A tyrosine one place from the end of the chain is the landmark of this site on bacterial 6-phosphogluconolactonase, the target of a 72-residue minibinder. Every structure described here, and every gain, loss or tie, is a computed estimate rather than a measurement.

Target: MSTISVAVHPDADGVSRAVANRMAGAIVRTLADAEAAHICITGGRGGHGALAALAADEGIDWHRVHVWWSDERFVPAGDAQRNDTMAREALLNVVDLPSANVHPMPTTDDFVDVGEAAQAYAAELASYGDPCPPFCISILGMGEDGHVASLFPEHPGLRETRPAFPVTDSPKPPPVRISMSFDVINTADEVVLIASGPGKADAVGMFVNDPGPLAVPAAGVHGRELTLLVVDEAAAVHLPPGLTRYA

Starting binder: MKRKIIDLKLRKFGPNSNRFYIAMLLDDGEITIIVGLKSDDDEEAVEKAKELVLKRAEYNDYEVEGIENLKV

Modelled complex:
Amino acid sequence: MSTISVAVHPDADGVSRAVANRMAGAIVRTLADAEAAHICITGGRGGHGALAALAADEGIDWHRVHVWWSDERFVPAGDAQRNDTMAREALLNVVDLPSANVHPMPTTDDFVDVGEAAQAYAAELASYGDPCPPFCISILGMGEDGHVASLFPEHPGLRETRPAFPVTDSPKPPPVRISMSFDVINTADEVVLIASGPGKADAVGMFVNDPGPLAVPAAGVHGRELTLLVVDEAAAVHLPPGLTRYA
Amino acid sequence: MKRKIIDLKLRKFGPNSNRFYIAMLLDDGEITIIVGLKSDDDEEAVEKAKELVLKRAEYNDYEVEGIENLKV
């Protein structure tokens, strides 16, 4: 149960397709037994590539899918820095997904106070389950420092138990964000971590060596059924050779 | 048609490590690996690895070949 699956692909495009295939499979499997499938998505290059690849899938009944975010930049609606802006471009404006099923985190147009914004998102999560909807899959980018969502190494957010909480001191711009906690992320059936490119290699190497979530926050996430790290060869250079080549 | 795991390897992270990984080769050439298996006893590690492989295969709807031959 504490084990992690790792999949190594030649390049970032291969990573994107593999993540998209995983998402489609989880959605279709869930919809065989439930009225709705809830997914949690991320921003960044890895998130964008996976969503764009997923948009090409023809087997998903998008009317029955709900989309949530694990973190977001607390900036105005439509800002290029928002994860939901990128997701709309890559997927949400391309597929036949009802707007009522898209659950973006609040903007600075919605709230002045990020604490109230985070509380509002926690309340929206709770309206779909306790404390959150039943996520069939959550995808997360692994940062070069090993962060996921807006859960940064050595930050107080790593001890948060609120389903969604404000981050006011992000080491990456913009500094103000909303993040899900580990407690919510870890409710998902599947958690997929994405790392592509040579800049991710050190974090990936640390992650597979069980570093603890304080130093490498990605180590603090898991799915109930599957925890999967999807990497390209450039990100895998510090892994044992048997992990990257079957020999 | 189900994807098939056609080969399996169980390896230590280092010569004296109690940490193992399981490399799985699928019939389409994809390699997937399980990490995080810990044991101080190699025979226990083999039995835990078989359980993990079978659970992953069931969850992913994979067929499995050669699991009885898995060894450190």

At the start, binder D7, K9, A23, L25 and I31 surround that tyrosine, target Y246. The binder's third strand pairs with the backbone of target I4 and V6, and its helix reaches target R22, R29 and L226. Each round makes substitutions in the parent, the best design so far.

## Round 1: positions 25 and 30

What does L25Y/E30D do in the binder's second and third strands?

Prediction: The variant underperforms in silico and is dropped. Binder L25 rests against target Y246, whereas the larger tyrosine turns to target R245 and hydrogen-bonds to the G242 backbone. Binder D7 also loses its hold on Y246, and the shorter D30 only grazes target H9, which E30 lay against. Either substitution could be responsible.

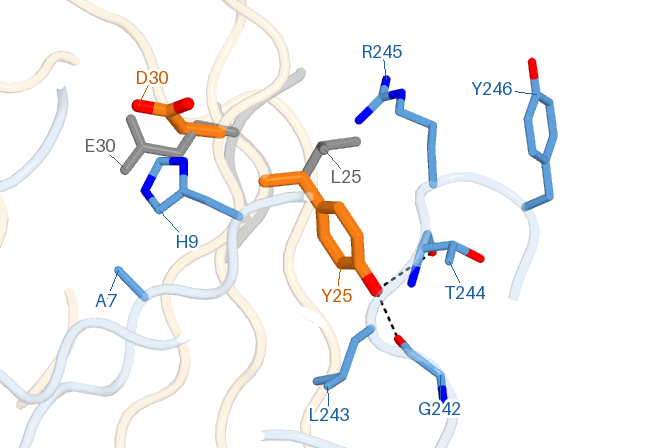
L25Y/E30D near target H9, G242, R245 and Y246, with old side chains in gray, new ones in orange and target residues in blue. Throughout, dashed lines are the polar contacts of just the one model drawn; the discussion ignores those that don't recur across predictions.

## Round 2: positions 9 and 19

How does K9V/R19G fare in the first strand and the following loop?

Prediction: It is predicted to impair binding, so the parent stays. Valine touches target R245 and Y246 but cannot make lysine's hydrogen bond to the A247 backbone. Glycine gives up arginine's contacts with target V208 and N209. Binder D7 and L8 also lose backbone hydrogen bonds to Y246, so missing polar links may explain the result.

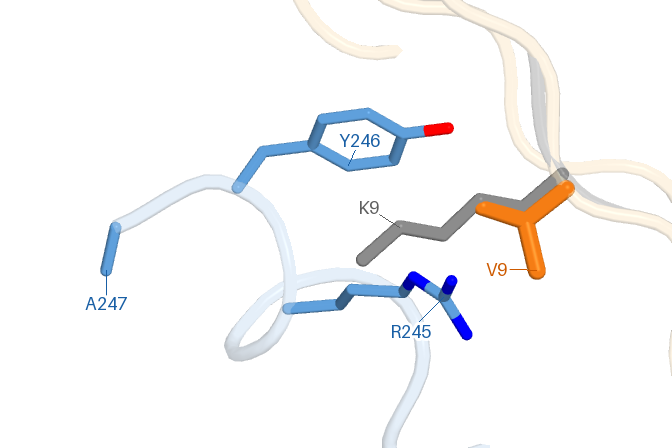
K9V beside target R245, Y246 and A247.

## Round 3: position 32

What follows from T32V in the third strand?

Prediction: This design is expected to be a stronger binder and becomes the parent. Threonine only brushes target S5 and V6, and valine adds just a light touch on A7. Nearby, binder E30 gains a hydrogen bond to target H9. Valine's preference for strands may help, since its own contacts explain little.

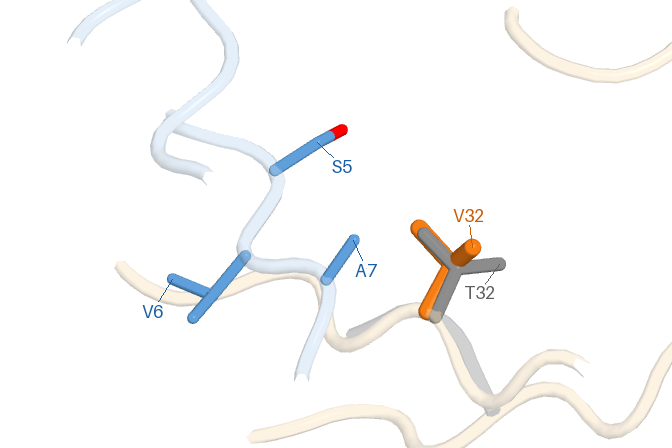
T32V alongside target S5, V6 and A7.

## Round 4: positions 35 and 36

What happens with V35W/G36T, where the third strand ends?

Prediction: The pair is predicted to be damaging and is not kept. Tryptophan preserves the backbone pairing with target I4 and trades V6 for V208, P240 and L243. Binder F13 loses target P240, and binder R19 loses its hydrogen bonds to V208 and N209, suggesting that the large ring displaces its neighbours. Position 36 hardly meets the target either way.

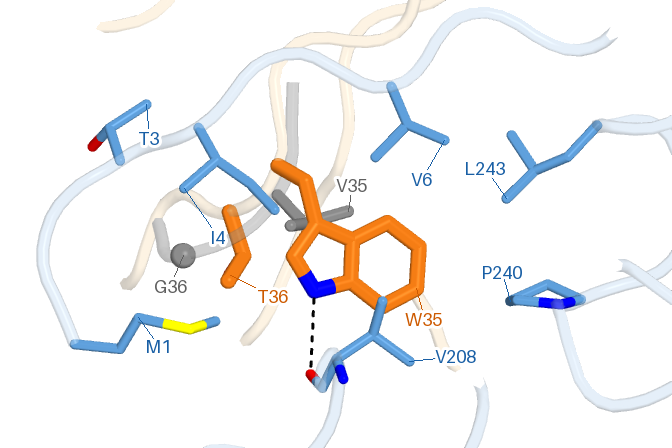
V35W/G36T among target T3, I4, V208, P240 and L243.

## Round 5: positions 32 and 60

How does V32I/N60D, in the third strand and helix, compare?

Prediction: It outperforms the parent in silico and takes its place. The hydrogen bond from binder N60 to target R22 becomes a salt bridge with aspartate, while position 32 stays peripheral. Binder R56 loses a hydrogen bond to target T3 and sits near the similarly positive R22. The new charge pair plausibly outweighs these costs, though N60D is not tested alone.

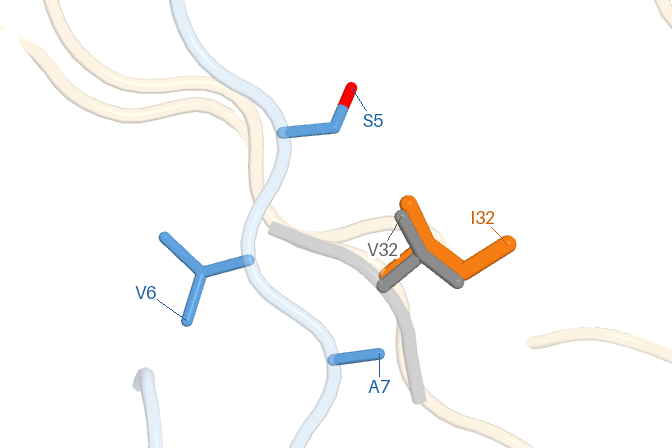
V32I alongside target S5, V6 and A7.

## Round 6: positions 33 and 52

What comes of I33T/L52F, again in the third strand and helix?

Prediction: The variant is predicted to bind more tightly, and both substitutions carry forward. Threonine retains the backbone pairing with target V6 and the contact with L243, but loses isoleucine's packing against V6. Phenylalanine meets target T3 as leucine did. Binder Y59 recovers a hydrogen bond to target R29 seen at the start. These contacts do not clearly explain the gain.

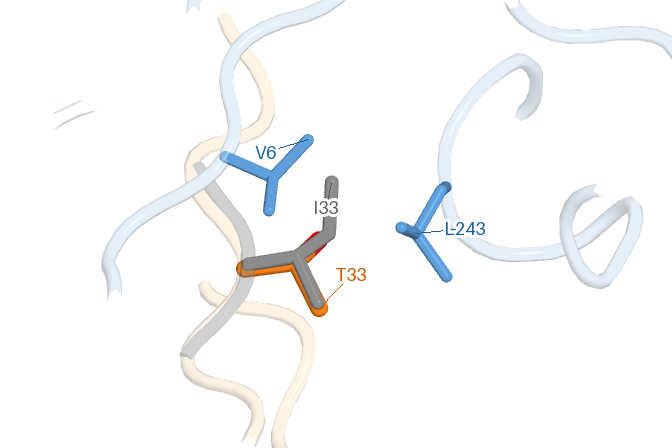
I33T next to target V6 and L243.

## Round 7: positions 31 and 33

What does I31F/T33F do to the third strand?

Prediction: This is expected to be a weaker binder, and the parent stands. F33 adds contacts with target V6 and G242, but F31 keeps only target Y246, where isoleucine also reached R245. Binder L8 loses its backbone hydrogen bond to Y246. Together, the rings may crowd the target's tail.

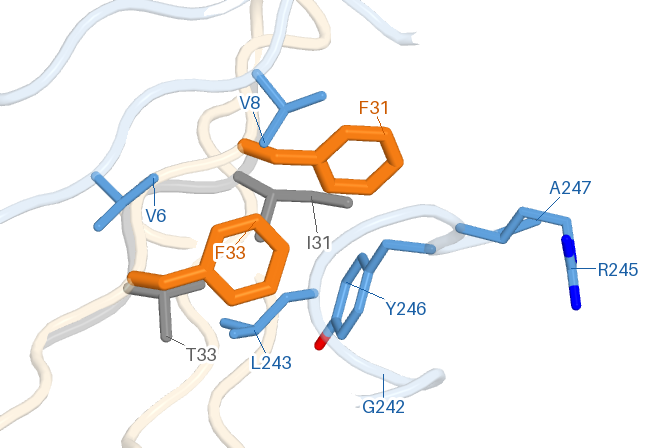
I31F/T33F near target V6, G242, L243, R245 and Y246.

## Round 8: positions 13 and 56

How does the binder respond to F13A/R56L, in a loop and the helix?

Prediction: It is predicted to bind more weakly, so neither substitution stays. Alanine falls short of target P240, which phenylalanine covered. Leucine removes the possible repulsion from target R22, but forfeits arginine's hydrogen bond to S5 and most of its contact with L226. New hydrogen bonds from binder K9 and R11 to the target's tail apparently do not compensate.

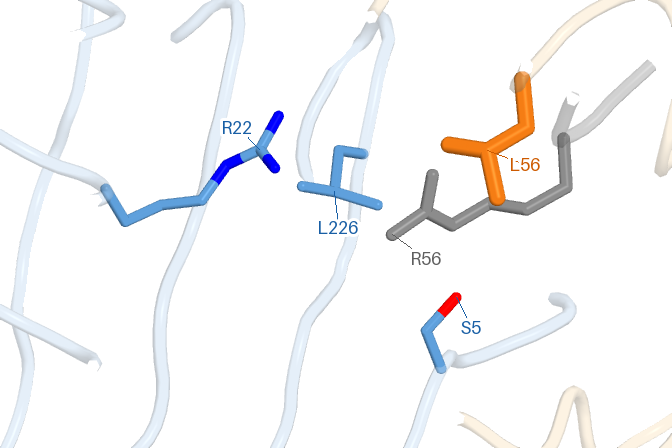
R56L with target S5, R22 and L226.

## Round 9: position 32

What is the effect of I32L in the third strand?

Prediction: The substitution is predicted to be tolerated, with binding about unchanged, and the parent keeps I32. Both isomers skim target S5 and V6, and leucine also brushes A7 and L228. Such light contact probably gives the target little means of telling them apart.

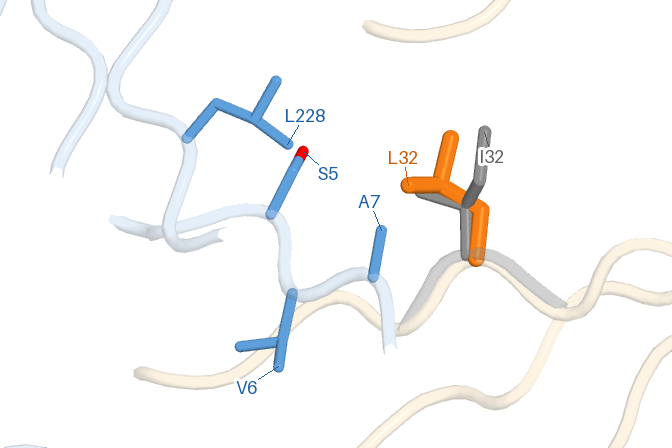
I32L alongside target S5, V6, A7 and L228.

## Round 10: positions 35 and 59

What happens when V35E/Y59R adds charges to the third strand and helix?

Prediction: The variant is expected to be a far weaker binder and is discarded. It cannot be placed reliably on the target, so its contacts are unknown. In the parent, V35 lies against the nonpolar target I4 and V6, and Y59 hydrogen-bonds to target R29 and E190. Burying glutamate or bringing arginine near R29 could each be costly.

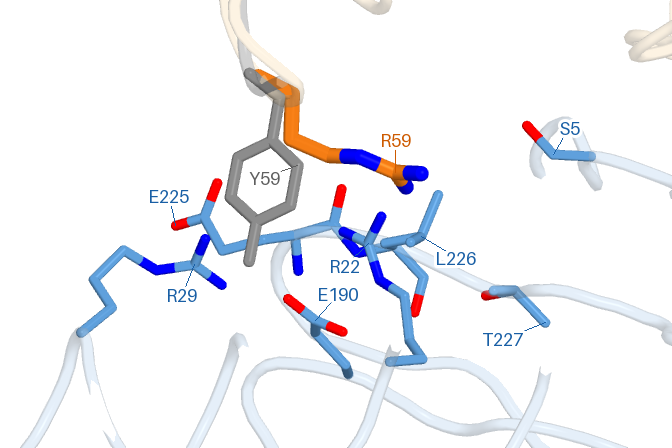
Y59R laid onto the parent's pose, near target R29, E190, E225 and L226.

## Round 11: positions 9 and 13

Where does K9T/F13H, in the first strand and its loop, leave the design?

Prediction: It underperforms in silico, leaving the parent in place. Threonine still meets target Y246 but loses lysine's contact and hydrogen bond with A247. Histidine stays against target P240, though it is more polar than phenylalanine and may suit proline less. Binder R19 also lets go of target N209, and binder I31 of target R245, while new hydrogen bonds form elsewhere.

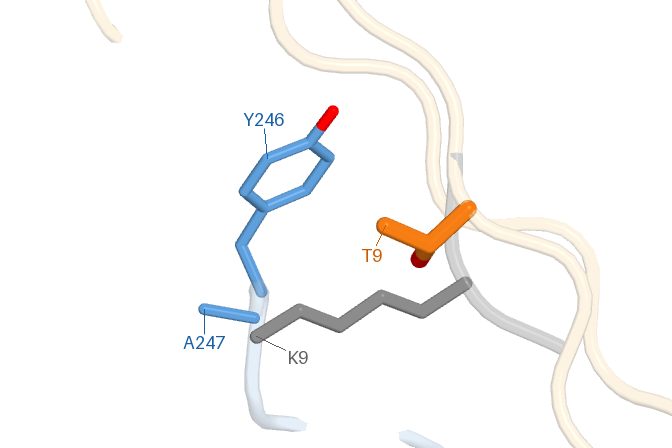
K9T beside target Y246 and A247.

## Round 12: position 25

What does L25E do in the second strand?

Prediction: This substitution is predicted to impair binding and is set aside. Leucine offers target Y246 a nonpolar surface, whereas glutamate makes no lasting contact. As in round 1, binder D7 loses its hydrogen bonds and packing with Y246, suggesting that L25 helps hold the tyrosine where D7 can reach it.

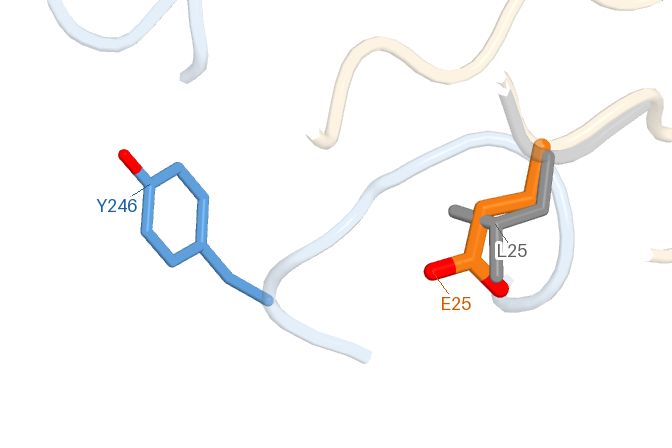
L25E next to target Y246.

## Round 13: positions 30 and 34

How does E30K/I34F play out along the third strand?

Prediction: The design is predicted to bind much more weakly and is dropped. Lysine loses glutamate's faint contacts with target A7 and H9, while phenylalanine keeps isoleucine's contact with target T3 and adds S5. Further off, binder K38 loses its salt bridge to target D210, and binder Y59 leaves target L226. The strand may shift, but the local contacts do not explain so large a decline.

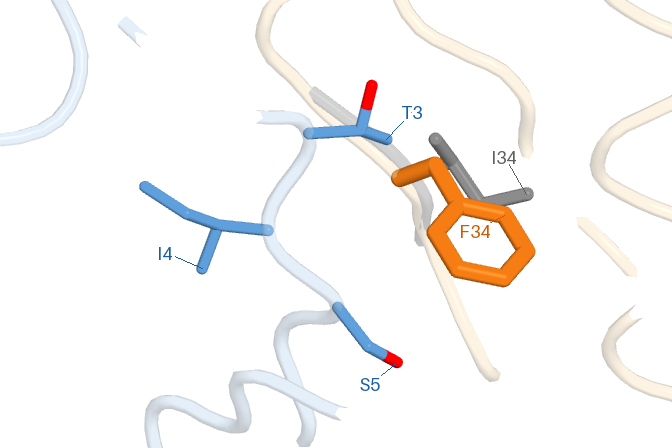
I34F against target T3, I4 and S5.

## Round 14: positions 21 and 33

What results from Y21R/T33Y in the second and third strands?

Prediction: The combination is predicted to be damaging, and the parent remains. Arginine keeps target L243 and hydrogen-bonds to the G242 backbone, but abandons P240, where Y21 rested. Y33 adds packing against target V6 and a hydrogen bond to the R245 backbone, yet binder V35 and I31 lose those same partners. As in round 7, a ring at position 33 may be too bulky.

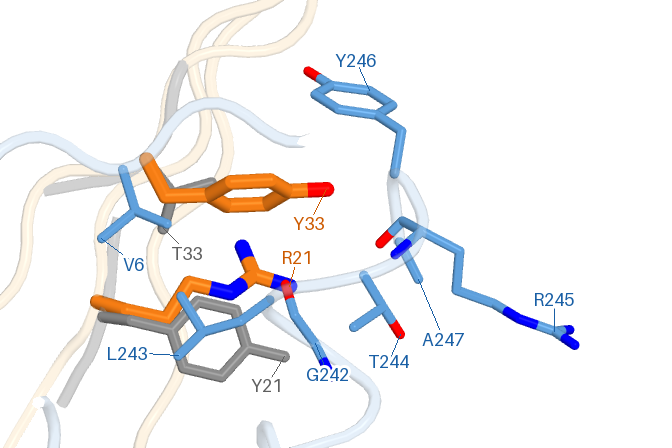
Y21R/T33Y near target V6, G242, L243 and R245.

## Round 15: position 59

What does Y59G do in the helix?

Prediction: A weaker binder is expected, so tyrosine stays. Y59 hydrogen-bonds to target R29 and E190 and lies across E190, E225 and L226, and glycine keeps none of this. The salt bridge from binder K38 to target D210 also disappears. The missing side chain is the likely cause, and glycine may loosen the helix too.

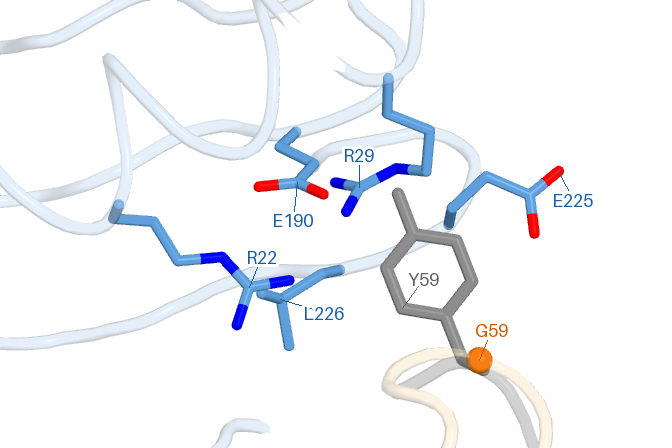
Y59G facing target R29, E190, E225 and L226.

## Round 16: positions 8 and 25

How does L8K/L25D fare in the first and second strands?

Prediction: It underperforms by a wide margin in silico and is not adopted. Both positions part from target Y246, ending the backbone hydrogen bond of L8 and the packing of L25, and binder D7 detaches too. An acid at position 25 again seems ill-suited to the ring, though L8K may share the blame.

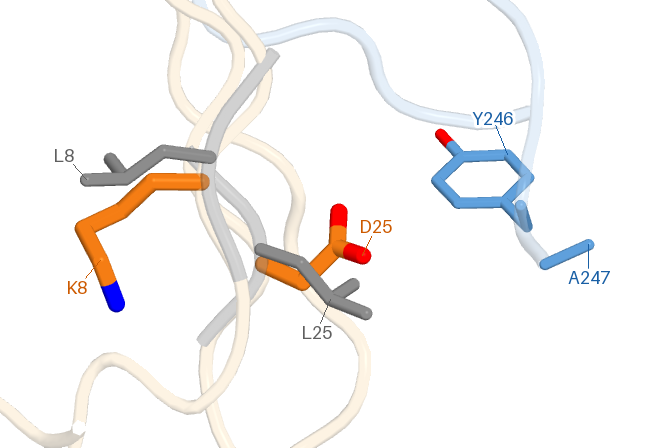
L8K/L25D near target Y246 and A247.

## What does this target want from a binder?

The best design is the one from round 6. It carries T32I/I33T/L52F/N60D relative to the start and is predicted to bind far more tightly, with a confidently modelled interface.

Final binder: MKRKIIDLKLRKFGPNSNRFYIAMLLDDGEIITIVGLKSDDDEEAVEKAKEFVLKRAEYDDYEVEGIENLKV

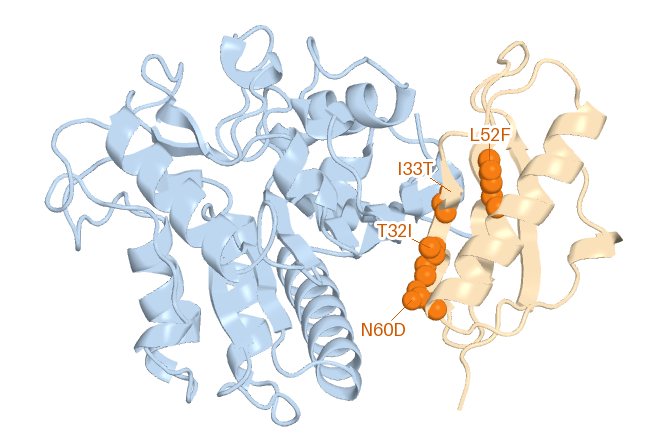
The final complex, with the target in pale blue, the binder in pale orange and the side chains of T32I/I33T/L52F/N60D as orange spheres.

The predictions favor a nonpolar seat for target Y246, built from binder A23, L25 and I31, with hydrogen bonds from D7, L8 and K9 securing the target's tail. They also favor keeping the aromatic binder F13 and Y21 against target P240, and the long, basic R19 and K38 near target N209 and D210.

Along the paired strand, the favored binder side chains are modest in size: aliphatic at 32, threonine at 33, isoleucine at 34 and valine at 35. On the helix, the favored set is F52 against target T3, R56 reaching target S5, tyrosine at 59 bridging target R29 and E190, and an acid at 60 facing target R22.

The clearest things to avoid are an acid at binder position 25 and removal of the side chain at 59, each tested alone. Aromatic rings at 31, 33, 34 or 35 and charges at 35 or 59 also appear disfavored, although that evidence comes only from paired substitutions.